User: What is the target?

Expert: A YceI family protein from Bacteroidota. The site combines a helical patch of greasy and polar side chains with a short stretch of strand and neighbouring loops.

User: Here are the sequences, the binder being a 90-residue minibinder.

Target: MNQLIIILAFTFGSFHAGNAQKYFTKTGYISFYSDTPIEKIAGHNKSSSCVFDLSSGKLEFASLIKGFQFEKALMQEHFNENYMESTKFPKATFKGQIENYKPIDVTHNGKINVKVSGQLTIHGITKNISTEGVITVNNSKLNTYAEFNVLVADYGISIPSLVKDQIAKTVKVKVDASLDVIK

Starting binder: GLSLEEKKKKLKAKTDKLAEEAKAKYKKYKKKVEDGDDSKKTLSKYKFWKAMYNLLFIIRLFLPDVENDKVVDIAIKVVAKAEKEMKKNQ

Predicted structure:
């Protein structure tokens, strides 16, 4: 009950007649990989929150930056302190909308290719992005999957490289969240 | 020339030295900024030393894992350039 309100409080119209359902997780998976051939900086977070509104096609993600895990503990400390400043900017968020959304029939298993646009906030900076993704219906559960590139300099983040392209660095982000209906 | 192991040993020694120098400068200017110094000079020094330390930190952290001689040669050139830039900004 209170957990639904804590994540992303929807006021007004929370009790929709018919097909107004929200899908949710607190264990969404988000990972990123540095796109450099010399060394690979990779982080993953298995405790990201996602809410999806079945009636509107709106979705929201939130990840605590301190929830990202790295193979090397020193890299994790450096990521939090020097790249992300996670005490000052504790979370990354995405607030988005599936474009040209038609409500998904959750009674039929299958995959639906979608295009999602919205506002991505990282390191206290918000940018509009658009990406493609896949929603999978499986036995009344929804899985959301997307891969996209982030130009980290747009968010005031520099990831050093052994080559000279340090300010134009892109990072590949993967999102994989299995959602359950909120009831 | 030098073997991969010899190159990595020399590079580690130089990188460790430069990383500690850059860390000290970075911490100095970070504190000035946190204490409210927003002068252009201090902000420029903060940005410079943060970039130098971040670069040298990554090289120091990943160097033990590097097995490719070409990658070590690139890292040697990058560290040499960083040393030159750090001397200009002392």
């Amino acid at each position: 009950m209170n957990q639904l309100i804590i994540i992303l409080a929807f006021t007004f119209g929370s009790f929709h007649a018919g097909n107004a359902q929200k899908y949710f997780t607190k264990t969404g998976y988000i990972s990123f990989y540095s796109d450099t051939p010399i060394e690979k900086i990779a982080g993953h977070n298995k405790s990201s929150s996602c809410v999806f509104d079945l009636s509107s096609g709106k979705l929201e993600f939130a990840s605590l930056i301190k929830g990202f895990q790295f193979e090397k503990a020193l890299m994790q400390e450096h990521f939090n302190e020097n790249y992300m400043e996670s005490t000052k900017f504790p979370k990354a968020t995405f607030k988005g909308q599936i474009e040209n959304y038609k409500p998904i029939d959750v009674t039929h298993n299958g995959k639906i290719n979608v295009k999602v646009s919205g506002q991505l906030t990282i390191h206290g900076i918000t940018k509009n992005i658009s990406t493609e993704g896949v929603i999978t219906v499986n036995n009344s559960k929804l899985n959301t999957y997307a891969e996209f590139n982030v130009l980290v300099a747009d968010y005031g983040i520099s990831i050093p490289s052994l080559v000279k392209d340090q300010i134009a660095k892109t990072v590949k982000v993967k999102v994989d969240a299995s959602l359950d209906v909120i009831k | 020339g030098l073997s991969l192991e010899e190159k990595k040993k020399k590079l580690k020694a130089k990188t460790d030295k430069l990383a500690e120098e850059a860390k000290a400068k970075y911490k100095k200017y970070k504190k000035k900024v946190e204490d409210g110094d927003d002068s252009k000079k201090t902000l420029s020094k903060y940005k410079f030393w943060k970039a130098m330390y971040n670069l040298l930190f990554i090289i120091r952290l990943f160097l033990p894992d590097v097995e490719n001689d070409k990658v070590v040669d690139i890292a040697i050139k990058v560290v040499a350039k960083a040393e030159k830039e750090m001397k200009k900004n002392q």

How do they meet?

Expert: Mainly through the binder's second helix, with help from the first and third. Every structure here is computed, and every verdict on binding comes from a prediction rather than a measurement. Each mutant is compared with the parent sequence, the best so far, and replaces it only by improving on it.

User: Does changing leucine 55 and isoleucine 58, both to phenylalanine, compromise binding?

Expert: Yes, it is predicted to. Leu55 rests on the target's Pro160, and Ile58 on its Glu39 and Met75. The mutant has no reliable placement, so crowding by the rings is only a guess.

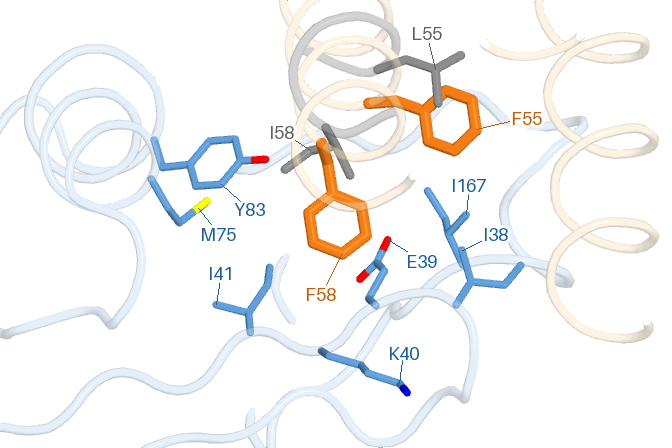
Phenylalanines at 55 and 58 near target Glu39, Met75 and Tyr83, with old side chains gray, new ones orange and target residues blue. Only one of the repeated predictions is pictured each time, with dashes for its possible hydrogen bonds; the description keeps to bonds found in a majority of the models.

User: Do phenylalanine 57 to leucine and phenylalanine 62 to tyrosine help or hurt?

Expert: They hurt, by prediction. Phe57 covers target Leu74, Met75 and His78, while Phe62 meets Glu39, Ile41 and Lys72. The mutant's pose is too uncertain to blame either mutation.

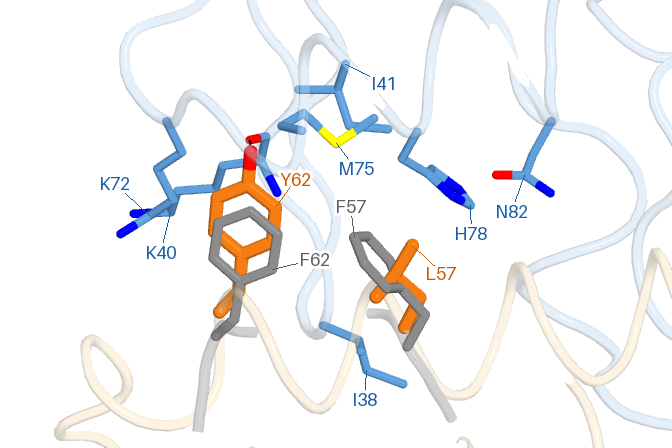
Phenylalanine 57 to leucine and 62 to tyrosine, near target Ile41, Lys72, Met75 and His78.

User: Could isoleucine 58 and phenylalanine 62, both to leucine, weaken the interaction?

Expert: Yes, weakening is expected. Leu58 keeps target Met75 and trades Glu39 for Ile41, but Leu62 reaches only Glu39. Losing the broad ring may be the cost.

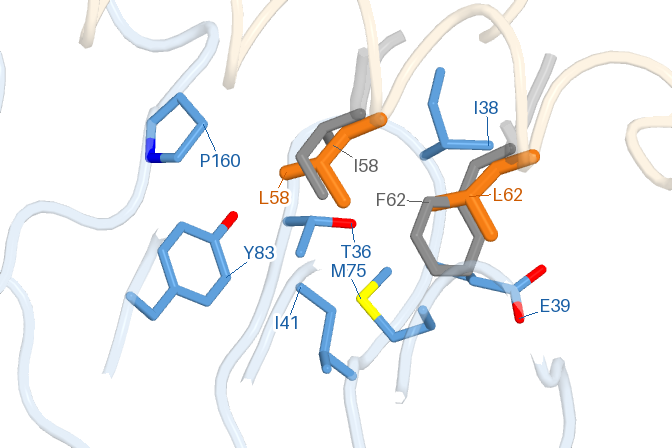
Leucines at 58 and 62, near target Glu39, Ile41 and Met75.

User: Would asparagine 54 to serine with phenylalanine 62 to arginine make the binder better?

Expert: Probably not; it models worse. Ser54 hydrogen-bonds to target His78 and Tyr83 but loses the asparagine's packing on Tyr83 and Pro160. Arg62 leaves the ring's partners for Ile38, Lys40 and the Thr36 backbone. New hydrogen bonds apparently don't repay the lost packing.

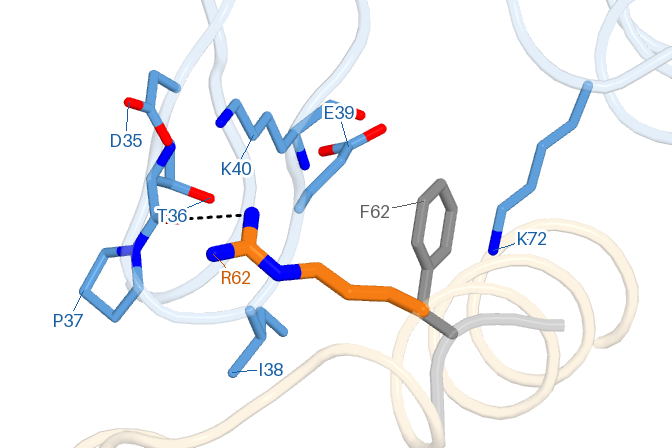
Phenylalanine 62 to arginine, near target Thr36, Ile38 and Lys40.

User: Is isoleucine 58 to threonine with isoleucine 74 to tyrosine a gain in affinity?

Expert: No, predicted affinity is about unchanged, so the parent sequence stays. Thr58 gives up target Met75 but hydrogen-bonds to Glu39. On the third helix, Tyr74 touches target Pro37 and Ile38 instead of Leu162. Gains and losses may cancel.

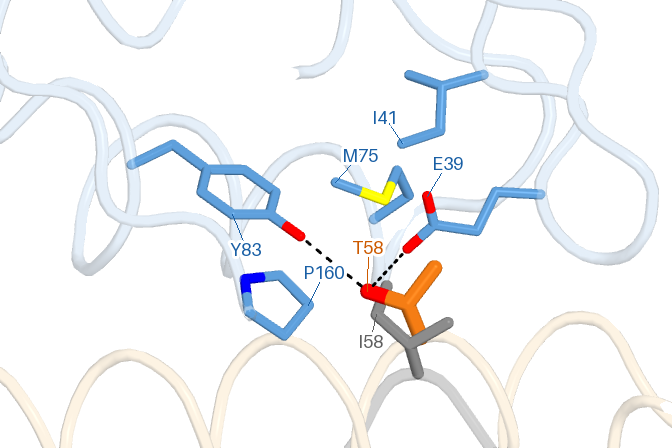
Isoleucine 58 to threonine, near target Glu39 and Met75.

User: What do tyrosine 53 to leucine and phenylalanine 62 to aspartate do to affinity?

Expert: They lower it sharply in the prediction. Tyr53 normally leans on target His78, and aspartate would put a negative charge near target Glu39. Repulsion is plausible, but no trustworthy pose emerges to support it.

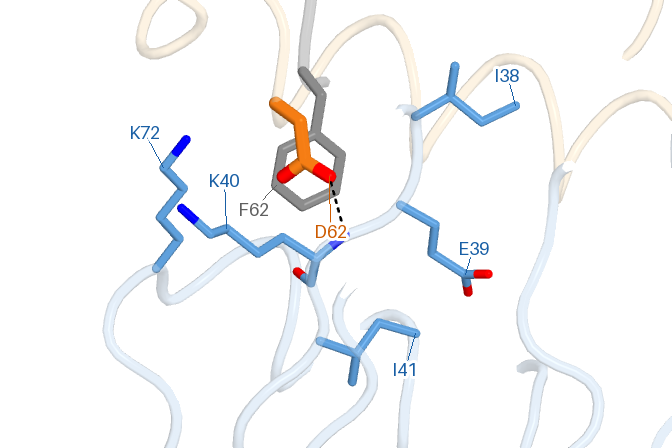
Phenylalanine 62 to aspartate, near target Glu39, Ile41 and Lys72.

User: Do leucine 55 to methionine and leucine 61 to threonine compromise binding?

Expert: Yes, as modelled. Met55 still touches target Pro160, but where Leu61 spans Lys72, Leu74 and Met75, Thr61 keeps only Lys72. Threonine seems too short and polar for that patch. Binder Lys50 also loses its hydrogen bond to the target's Asn82 backbone.

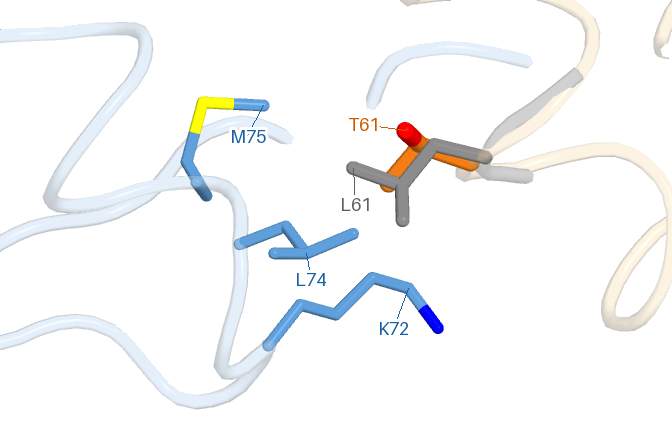
Leucine 61 to threonine, near target Lys72, Leu74 and Met75.

User: Do phenylalanine 57 to tyrosine and isoleucine 59 to alanine help or hurt?

Expert: They are predicted to hurt. Tyr57 gains a hydrogen bond to the target's Leu74 backbone but loses Met75, and Ala59 no longer reaches Leu162. Either hydrophobic loss could be responsible.

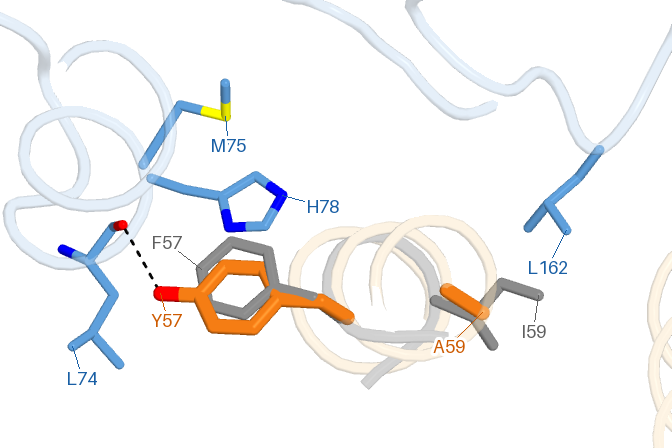
Phenylalanine 57 to tyrosine and isoleucine 59 to alanine, near target Leu74, Met75, His78 and Leu162.

User: Could alanine 51 to serine and isoleucine 58 to proline weaken the interaction?

Expert: Unlikely; they are expected to strengthen it, and this mutant becomes the parent sequence. Unlike the alanine, Ser51 steadily touches target Ser158 and Pro160. Pro58 keeps Glu39 and drops Met75. Binder Asn54 gains hydrogen bonds with target Tyr83 and Ser158, while Lys50 loses its bond to Asn82. Proline often bends a helix and might reseat this one, though neither mutation is tested alone.

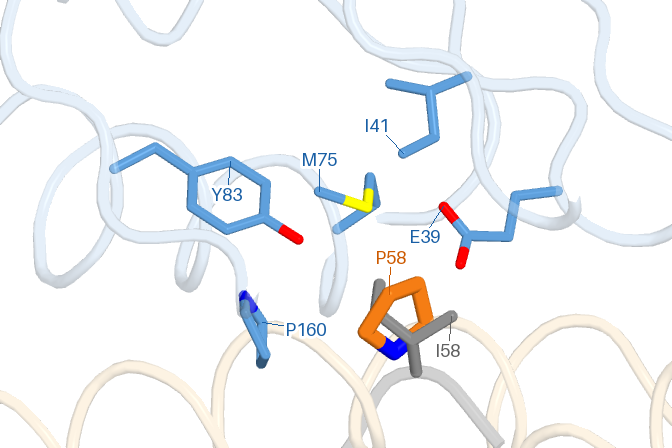
Isoleucine 58 to proline, near target Glu39, Met75 and Tyr83.

User: Would leucine 61 to histidine with valine 71 to isoleucine make the binder better?

Expert: Probably not; it models far worse. Ile71 keeps the valine's contacts with target Pro37 and Ile38. His61 hydrogen-bonds to Lys72 through its backbone, but of the leucine's partners packs only against Leu74. A polar ring may suit this greasy spot poorly.

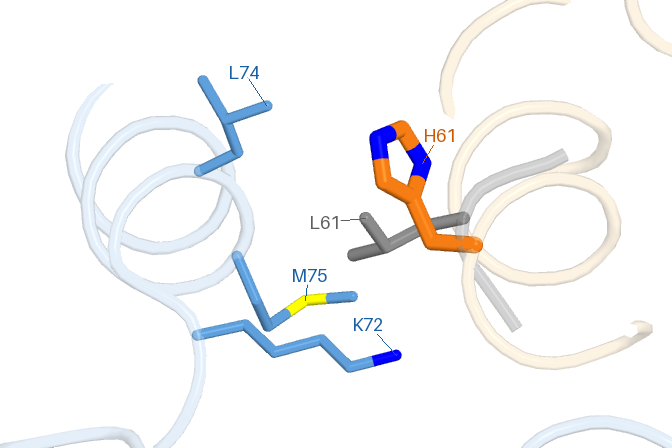
Leucine 61 to histidine, near target Lys72, Leu74 and Met75.

User: Is leucine 2 to glutamate with phenylalanine 62 to tyrosine a gain in affinity?

Expert: Yes, predicted affinity improves, and both carry forward. Position 2 has no lasting target contact either way. Tyr62 keeps target Glu39, Lys40, Ile41 and Lys72 and adds Met75, making it the likelier contributor. Binder Leu55 gains target Ile159, though contacts with Ser158 and Pro37 fade. The earlier setback with Tyr62 may therefore reflect Leu57 or the different parent sequence.

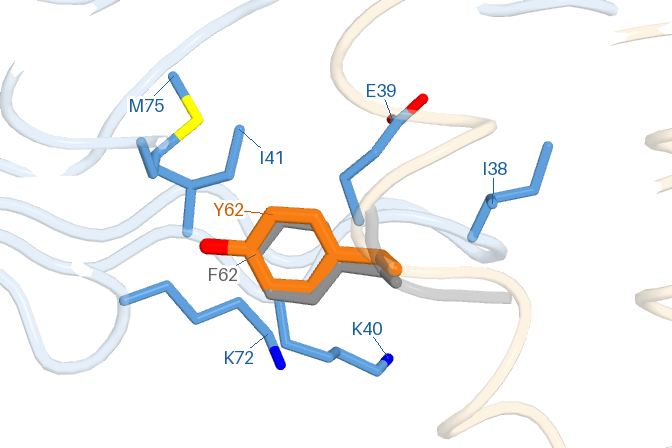
Phenylalanine 62 to tyrosine, near target Glu39, Ile41, Lys72 and Met75.

User: What do lysine 50 to glutamine and leucine 61 to tyrosine do to affinity?

Expert: They lower computed affinity greatly. In this parent sequence Lys50 forms a salt bridge with target Glu85, which neutral glutamine only grazes. Tyr61 keeps target Leu74 but loses Lys72 and Met75. Both losses could matter.

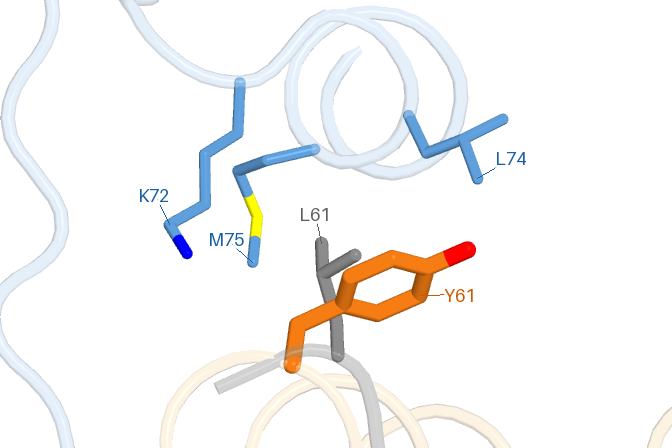
Leucine 61 to tyrosine, near target Lys72, Leu74 and Met75.

User: Do asparagine 54 to valine and isoleucine 59 to arginine compromise binding?

Expert: Yes, severely, according to the prediction. Val54 sits against target Tyr83 and Pro160, but the hydrogen bonds to His78 and Tyr83 vanish. Arg59 touches target Ile38 just as the isoleucine does, so the lost bonds are the more visible suspect.

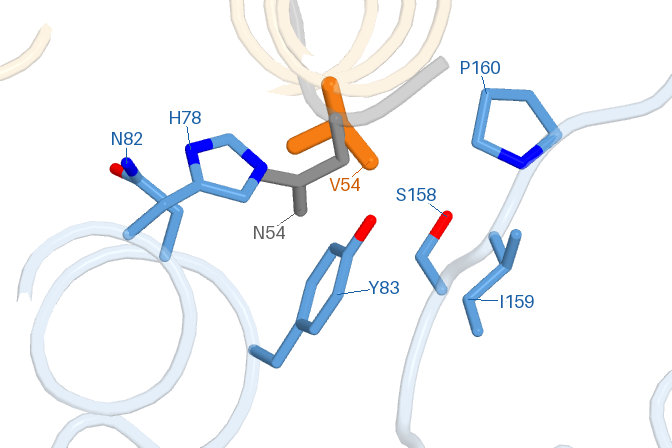
Asparagine 54 to valine, near target His78, Tyr83 and Pro160.

User: Do valine 71 to serine and lysine 81 to alanine help or hurt?

Expert: They help, by prediction, giving a new parent sequence. Ser71 gives up target Ile38 but hydrogen-bonds to the Pro37 backbone, while Ala81 keeps the lysine's contact with Leu162. Binder Val66 picks up Ile38, and Ile74 regains Pro37. A small hydroxyl may suit this loop's backbone.

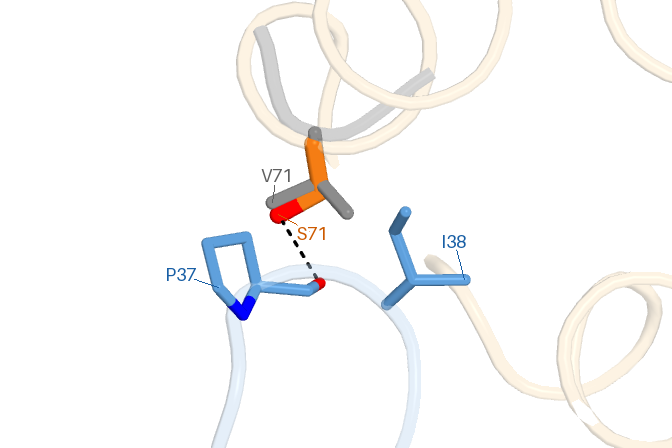
Valine 71 to serine, near target Pro37 and Ile38.

User: Could asparagine 54 to threonine and leucine 55 to lysine weaken the interaction?

Expert: Yes, a large weakening is expected. Thr54, though polar, loses the hydrogen bonds to target His78 and Tyr83. Lys55 keeps Pro160 but loses Leu162, bringing charge to a nonpolar surface. The salt bridge from binder Lys50 also goes, so the damage may be shared.

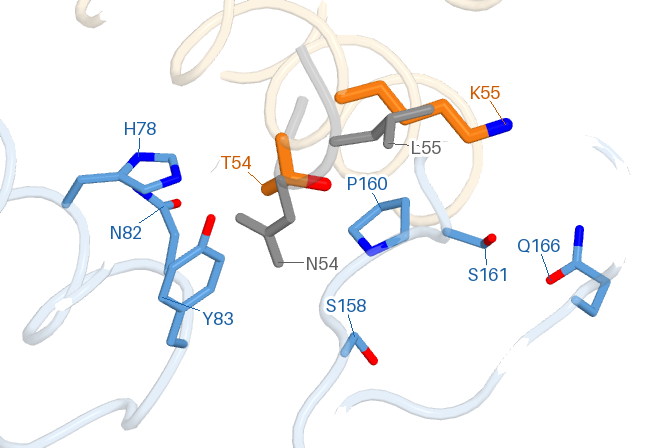
Asparagine 54 to threonine and leucine 55 to lysine, near target His78, Tyr83 and Pro160.

User: Would asparagine 54 to glutamine with leucine 61 to tyrosine make the binder better?

Expert: Probably not; it models far worse, with no dependable pose. The longer amide might overshoot target His78, but Tyr61, already seen in a poor mutant, also disturbs the position facing Leu74 and Met75.

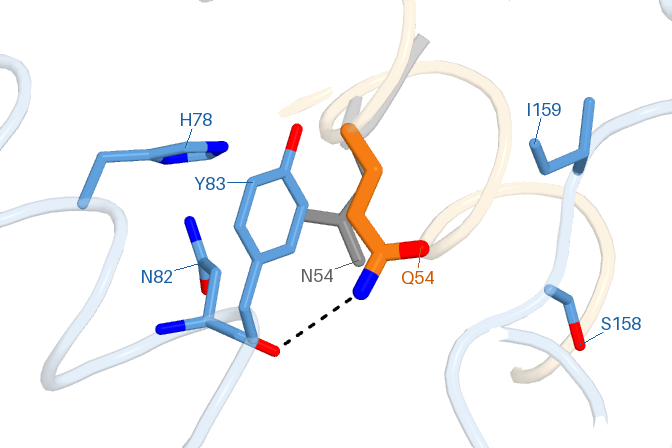
Asparagine 54 to glutamine, near target His78, Asn82 and Tyr83.

User: Is isoleucine 74 to threonine with valine 78 to glycine a gain in affinity?

Expert: No, predicted affinity falls. Thr74 keeps target Pro37 but loses Asp165. Gly78 loses Gln166 and merely brushes Leu162 and Val163. Glycine may also loosen the third helix.

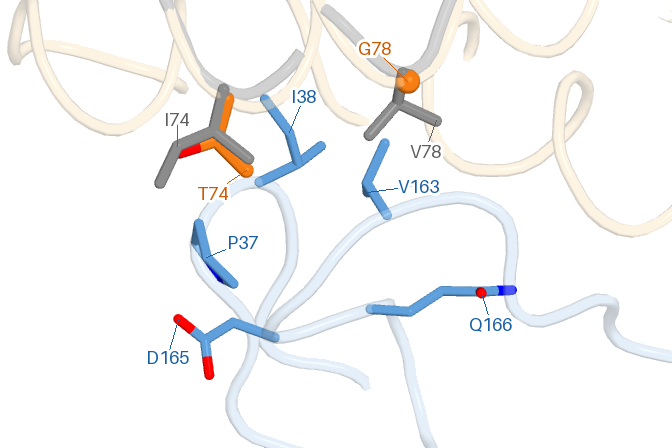
Isoleucine 74 to threonine and valine 78 to glycine, near target Pro37, Asp165 and Gln166.

User: Which design is best overall?

Expert: The one carrying Glu2, Ser51, Pro58, Tyr62, Ser71 and Ala81. It is predicted to bind far better than the start, with a confidently modelled interface.

Final binder: GESLEEKKKKLKAKTDKLAEEAKAKYKKYKKKVEDGDDSKKTLSKYKFWKSMYNLLFPIRLYLPDVENDKSVDIAIKVVAAAEKEMKKNQ

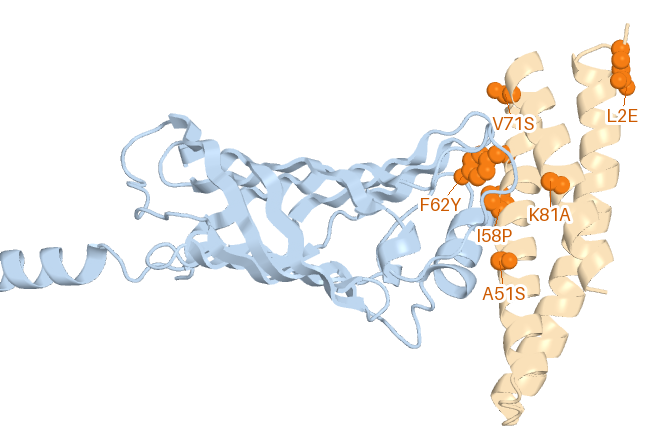
The whole final complex, target pale blue and binder pale orange, with side chains that differ from the start as orange spheres.

User: What does this target want from a binder?

Expert: Mutations always come in pairs here, so single-position preferences are inferences. The predictions favor a hydrophobic centre, with binder Phe57 and Leu61 over target Leu74 and Met75, an aromatic ring at 62 against Ile41 and Lys72, and Leu55 on Pro160 and Leu162. Beside it they favor Asn54 hydrogen-bonding to target His78 and Tyr83, and compact residues at 51 and 58.

Around the rim, the favored design pairs binder Lys50, Asp65 and Lys77 with target Glu85, Lys72 and Asp165, respectively. Its Ser71 bonds to the target's Pro37 backbone, with Ile74 and Val78 supplying third-helix packing.

The predictions discourage replacing Asn54, Phe57 or Leu61, putting charge at 55 or 62, adding bulk at 58, and trimming 74 and 78 together.